# Substitutions in a minibinder against dynein light chain

The target is dynein light chain from Oligohymenophorea.

Target sequence: MENKDDRNKISVKGLDMTTDMEADAYEIALKALDRFSIEKDMAQYIKNEFDRLHEKYWHCIVGKQFGSSVTHDSKHYIYFYIGEMSFLLYRFG

Starting binder sequence: GKKEKIEKEIAEALLEEFKGKSFEEILELSKKKKLNPKPLKKYKVKSKKASKKRKVIYLIFYLPEDPNIEYYFLIYYTKGKLKVLPIDR

Modelled complex:
């Protein structure tokens, strides 16, 4: 798919995460955008991958426009968008 | 702005440098502290992370004369095509 939705840039809105996890977040979100069209399925995929790759339990919200306020473990939070799609990913519990 | 113009310039130069190359070749090129092509010679690579399994590289560039400004890029494949994506961090 051509990046018609302006997937020409990742914009970070909030970050408290190691560089290794940060890079994983971008790659897995891009893969989610390639594989799914429904935001809930993208969120499930990303959460499952992060639970598998890093310590549980992760939470993920995917959407084009939302507000959020969450508690998160130190160094386990990122909020970014790719094109118009926003991704909130964090660990808590 | 000026940062976005530089980001676009670097992204286009990276795509040109990497087109037609295998992931392994791209990975080796990205390990160098100074990338070719020539428009990129003034920039230095500060950090790298790579996944061979998922074919992804995360790069950070800076100018030695203004090292507080960093330029972040994700290099990845989608649908068999190489992409270079700036990150506004």
């Amino acid at each position: 798919m051509e990046n018609k939705d302006d997937r020409n840039k990742i914009s970070v809105k909030g970050l408290d995460m190691t560089t290794d996890m940060e890079a994983d977040a971008y790659e897995i979100a891009l893969k989610a955008l390639d594989r799914f069209s429904i935001e809930k399925d993208m969120a499930q995929y990303i959460k499952n991958e992060f639970d598998r790759l890093h310590e549980k339990y992760w939470h993920c919200i995917v959407g084009k426009q939302f507000g959020s306020s969450v508690t998160h473990d130190s160094k386990h939070y990122i909020y970014f968008y790719i094109g118009e799609m926003s991704f909130l990913l964090y660990r808590f519990g | 702005g000026k940062k976005e113009k530089i980001e676009k310039e670097i992204a286009e130069a990276l795509l040109e440098e990497f087109k037609g190359k295998s992931f392994e070749e791209i990975l080796e090129l990205s390990k160098k502290k100074k990338l070719n092509p020539k428009p990129l010679k003034k920039y230095k690579v500060k950090s790298k992370k790579a996944s061979k399994k998922r074919k992804v590289i995360y790069l950070i560039f800076y100018l030695p004369e203004d090292p507080n400004i960093e330029y972040y890029f994700l290099i990845y494949y989608t649908k068999g095509k190489l992409k270079v994506l700036p990150i506004d961090r």

Every structure here, and every gain, loss or lack of change, is computed rather than measured.

## K49R, K79H and I87M

Binder K49 forms a salt bridge with target D20, K79 has no stable partner, and I87 rests against target I10 and Y26. Predicted affinity falls, so the starting design remains the reference, the design on which the next mutant is built.

R49 only grazes target T19, H79 meets target D34, and M87 keeps the isoleucine's partners. Losing the D20 bridge may contribute, but the effects of the substitutions cannot be separated.

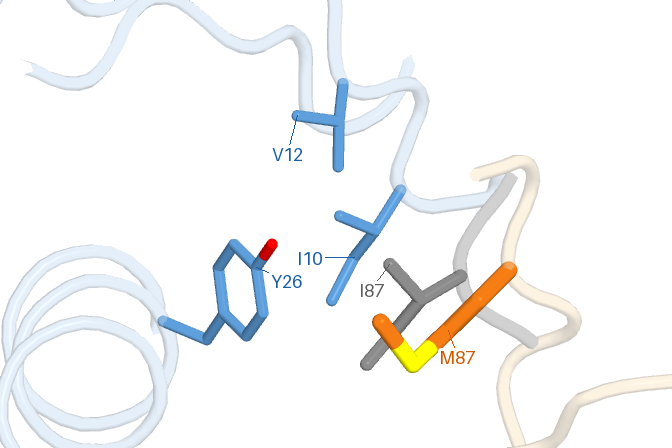
I87M beside target I10, V12 and Y26, with the old side chain gray, the new one orange and target residues blue. The close-ups each come from a single predicted structure, whose polar contacts are dashed; the text counts only contacts that most of the models share.

## E4A, K49R and R89K

Binder E4 pairs with target K9 and K49 with target D20, while R89 bridges to target E22 and touches V12 and L15. The mutant ranks about level with the reference and is not kept.

A4 loses its bridge, but R49 and K89 preserve theirs, and K89 still touches target V12. The charge pair at position 4 appears dispensable here.

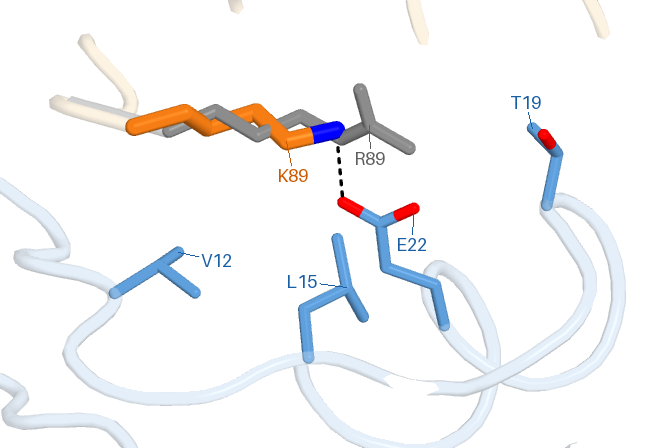
R89K with target V12, L15, T19 and E22.

## R54H, L74H and R89M

Binder R54 bridges to target D24 and E27, L74 lies against target Y26, and R89 pairs with target E22. The modelled interaction gets weaker, and the reference stands.

H54 only hydrogen-bonds to target D24, H74 still meets Y26, and M89 retains just target V12. Removing positive charges that face an acidic helix is a plausible cause, as is the more polar side chain at 74.

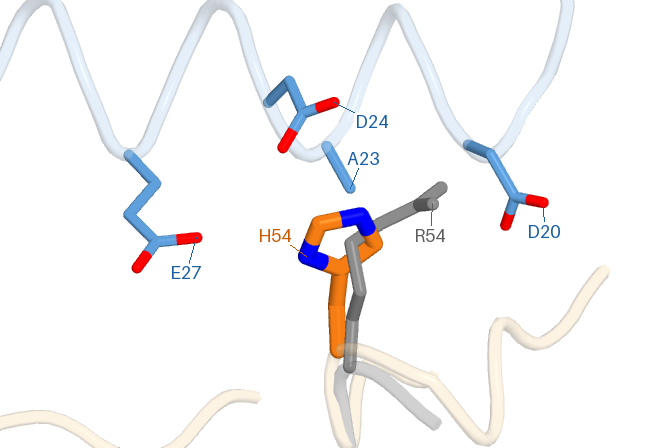
R54H near target D24 and E27, with the old binder laid onto the new pose.

## E7K

Binder E7, in the first helix, has no lasting contact with the target. Reversing its charge leaves predicted affinity essentially unchanged, and the substitution is dropped. The lysine finds no partner either, which probably explains the indifference.

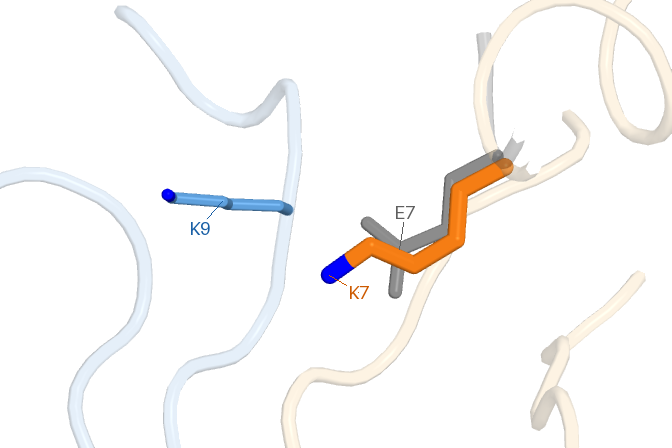
E7K with target K9.

## S47A

Binder S47 lies in the first strand and makes no stable target contact. Predicted affinity rises, and this mutant becomes the reference.

A47 has no partner either, but the interface adjusts: binder K48 reaches target T19 and R54 reaches target I28, while bridges to target D20 and D24 disappear. The effect seems indirect, and the contacts do not clearly explain it.

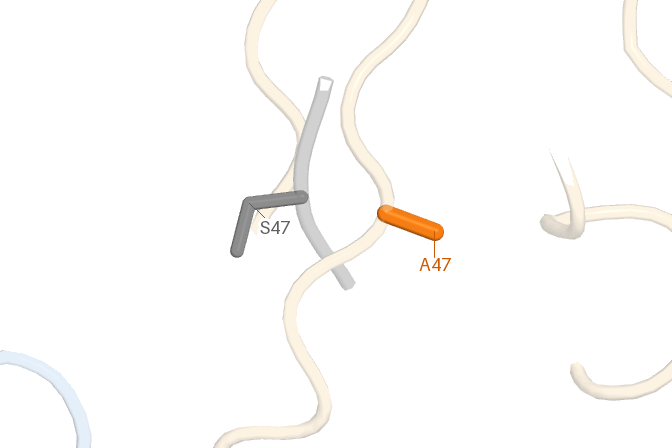
S47A, with no target residue close enough to draw.

## R54I

In the reference, binder loop residue R54 touches target E27, I28 and L53, bridges to E27 and E49, and sits near the target's positive K31 and R52. The mutant ranks lower and is discarded.

I54 keeps only a contact with E27. In this arrangement of the loop, the arginine's bridges and reach apparently outweigh the nearby repulsion.

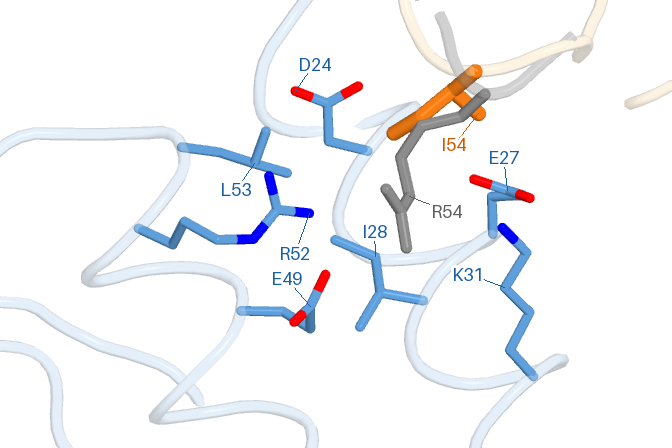
R54I among target E27, I28, K31, E49, R52 and L53.

## S51G, Y58L and D88E

Binder S51 has no stable partner. Y58 touches target T19, E22 and A23 and hydrogen-bonds to E22, while D88 pairs through its backbone with target I10 and V12. Predicted affinity is higher, and all three substitutions carry forward.

E88 keeps the backbone pairing and adds a salt bridge to target K9, probably through its longer reach. L58 touches only target A23. Next to G51, binder K52 gains a backbone hydrogen bond to target D24 and a contact with target H54, while R54 loses its bridge to target E27. Glycine may let the loop settle differently, though this mutant isolates no single cause.

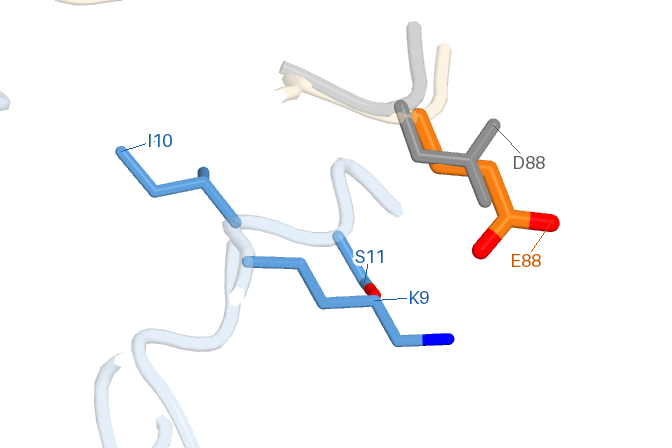
D88E beside target K9, I10 and S11.

## L85Y

Binder L85, in the fourth strand, sits against target N8 and I10. With tyrosine, the modelled interaction gets weaker, so leucine stays.

Y85 also reaches target K9 and L30, so lost packing does not explain the result. A bulky ring with a polar tip may suit this spot less well than a compact aliphatic group.

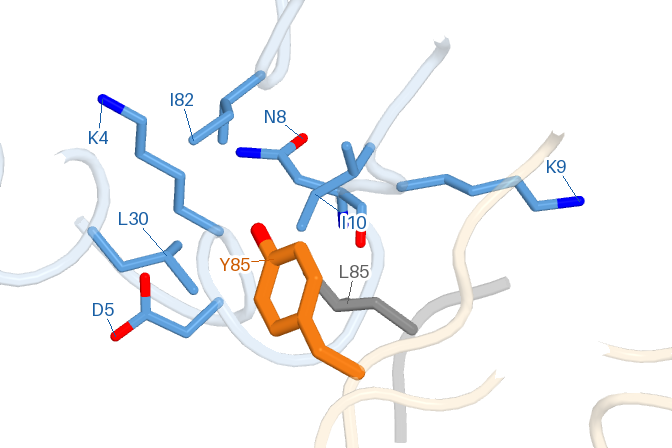
L85Y with target N8, K9, I10 and L30.

## K48R, R54G and R89K

Binder K48 now lacks a stable partner, R54 offers only a backbone hydrogen bond to target E27, and R89 touches target V12 and bridges to E22. This mutant ranks higher and becomes the reference.

R48 forms a salt bridge with target D20, G54 has no lasting contact, and K89 keeps the arginine's partners. The new bridge is a plausible contributor. R54 has already lost its side-chain contacts in this background, which may make it cheaper to replace than in R54I.

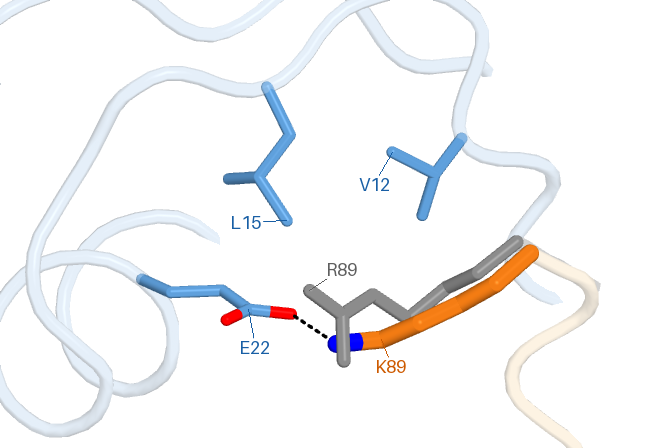
R89K with target V12, L15 and E22.

## K53Y, L58E and L85R

Binder K53 sits near the like-charged target R52, L58 brushes target T19 and A23, and L85 nestles among target N8, K9, I10 and L30. Predicted affinity falls sharply, and nothing is kept.

The binder shifts. R85 trades the leucine's packing for a bridge to target E27, Y53 and E58 make only glancing contacts, and the bridge from R48 to target D20 breaks. Putting charges at formerly hydrophobic strand positions probably unseats the interface.

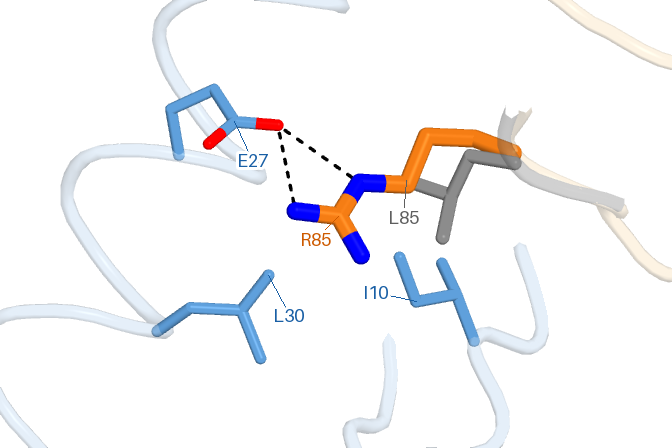
L85R near target I10, E27 and L30, with the old binder laid onto the new pose.

## K53R, K55N and E70K

Binder K53 and K55 lie near the positive target residues R52 and K31, respectively, and E70 has no stable partner. Predicted affinity holds about steady, leaving the reference in place.

R53 bridges to target E49 but is close to both K31 and R52. N55 hydrogen-bonds to target E27, and K70 remains unengaged. New attraction and lingering repulsion may cancel.

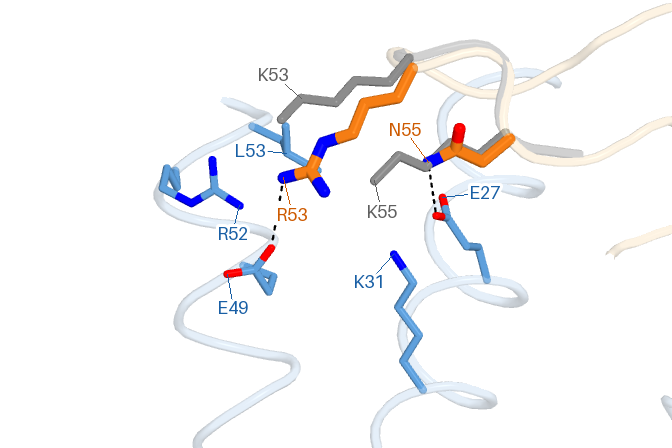
K53R and K55N with target E27, K31, E49 and R52.

## L58Y

This substitution restores the starting tyrosine where binder L58 lightly touches target T19 and A23. Predicted affinity is lower, and L58 is retained.

Y58 regains its hydrogen bond to target E22, but the binder moves, and R48, G51 and K52 lose their bonds to target D20 and D24. The smaller leucine seems to let that stretch sit against the helix.

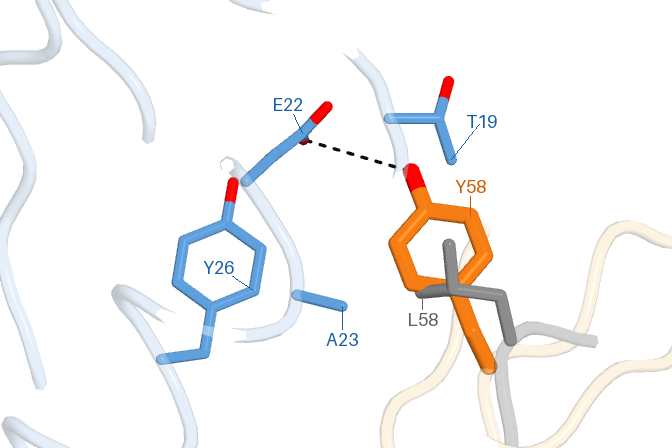
L58Y with target T19, E22, A23 and Y26.

## K33G

Binder K33 is a loop residue without a lasting target contact. The mutant ranks lower and is set aside.

G33 has no partner either, yet the binder's links to target K9 from E4, and to target D20 from R48 and G51, vanish. Extra backbone flexibility might be responsible, but no direct contact accounts for it.

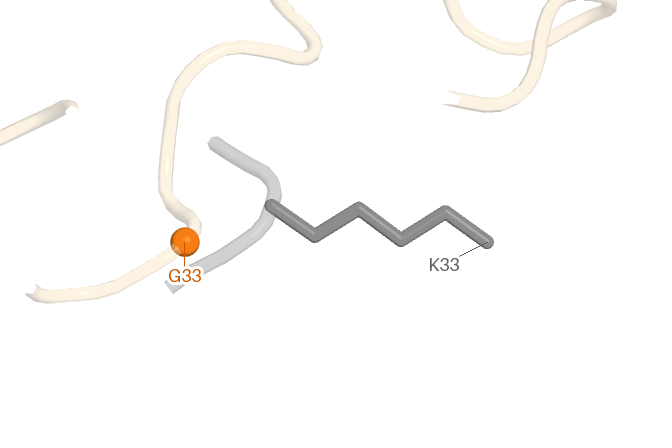
K33G, with the old binder laid onto the new pose and no target residue near enough to draw.

## K52E, K53R and Y76N

Binder K52 hydrogen-bonds to target D24 and the backbone of L53, and lies against target L53 and H54. Binder K53 is near target R52, and Y76 covers target L30. The modelled interaction gets much weaker, so the reference is unchanged.

E52 makes backbone bonds to target D24 and E27 but leaves L53 and H54. Binder R53 bridges to target E49, N76 still touches L30, and the links to target D20 are lost. Likely costs are an acid facing an acidic helix and poorer hydrophobic cover for L30.

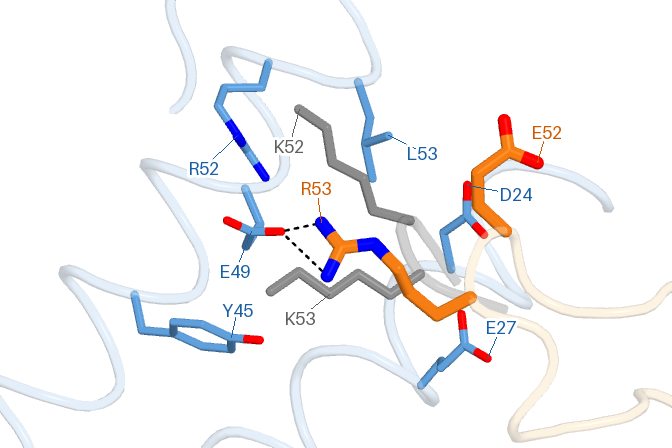
K52E and K53R near target D24, E27, E49 and R52, with the old binder laid onto the new pose.

## K52F, K53D and L74M

Binder K52 engages target D24, L53 and H54, binder K53 neighbours target R52, and L74 touches target Y26. Predicted affinity falls, and the substitutions are not adopted.

F52 spreads over target E27, I28, K31 and L53 but loses the hydrogen bond to L53. Binder D53 meets another like charge, target E27, and M74 extends to target E27 and L30. The added packing apparently fails to offset lost polar bonds, including that from G51 to target D20.

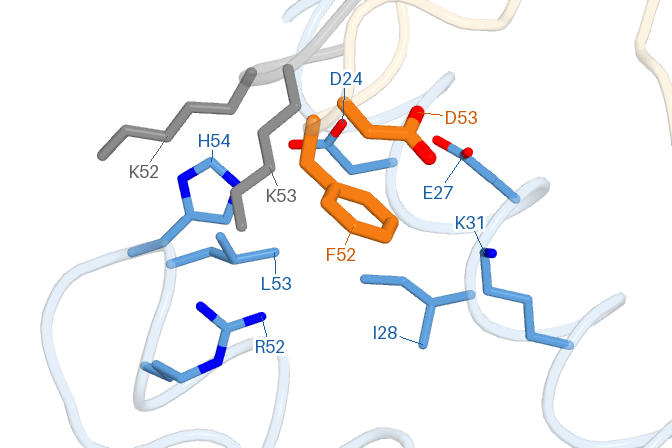
K52F and K53D with target D24, E27, I28, K31 and L53.

## A50G

Binder A50, in the first strand, just skims target D20 and A23. The glycine mutant ranks lower, so alanine stays.

G50 skims only A23, and neighbouring G51 loses its backbone bond to D20. Alanine may help hold the strand's shape where it enters the loop.

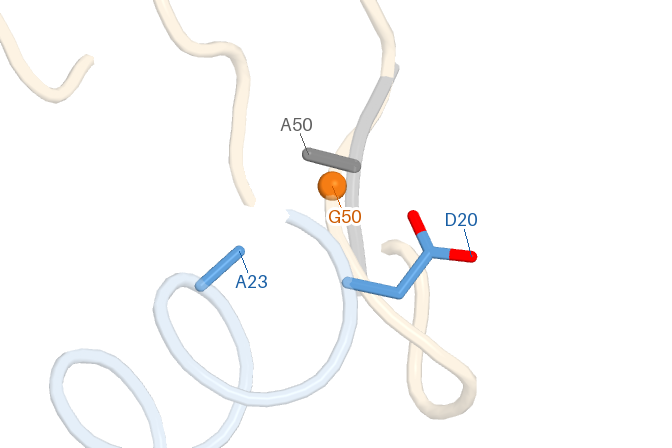
A50G with target D20 and A23.

## L74F

Binder L74, in the third strand, contacts target Y26. Predicted affinity is far lower with phenylalanine, and the reference stands.

F74 touches target I10, A23, Y26, E27 and L30, but the binder loses its bonds to target D20 and the backbone of L53. The ring may act as a wedge between the binder's sheet and the target helix.

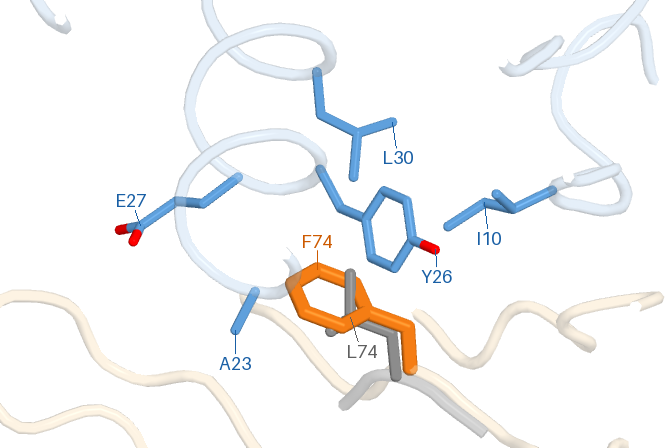
L74F among target I10, A23, Y26, E27 and L30.

## The design with S47A, K48R, S51G, R54G, Y58L, D88E and R89K

The best design carries these substitutions. It ranks far higher than the start, and its interface is predicted with confidence.

Final binder sequence: GKKEKIEKEIAEALLEEFKGKSFEEILELSKKKKLNPKPLKKYKVKARKAGKKGKVILLIFYLPEDPNIEYYFLIYYTKGKLKVLPIEK

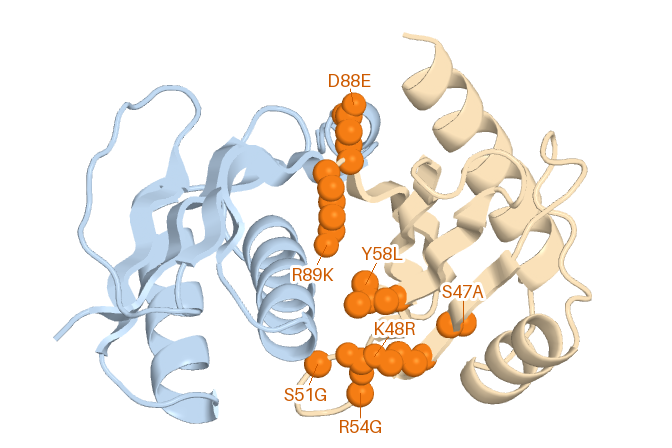
The whole final complex, with the target pale blue, the binder pale orange and side chains that differ from the start as orange spheres.

The predictions favor a binder strand whose positions 86 and 88 pair with the target backbone at I10 and V12, alongside aliphatic L85 and I87. Binder L74 and Y76 cover target Y26 and L30, and leucine is preferred to tyrosine at 58. Complementary charges ring this core: an acid at 88 for target K9, and basic side chains at 48 and 89 for target D20 and E22. The favored loop follows A47 and A50, with G51 bonding to target D20 and K52 engaging target D24, L53 and H54.

The predictions disfavor larger rings at binder positions 74 and 85, and glycine at 33 or 50. Combined mutants also argue, less directly, against charges at 58 and 85, acids at 52 and 53, and a small polar residue at 76. Extra packing that comes with lost bonds to target D20 repeatedly accompanies lower predicted affinity once the loop is seated this way.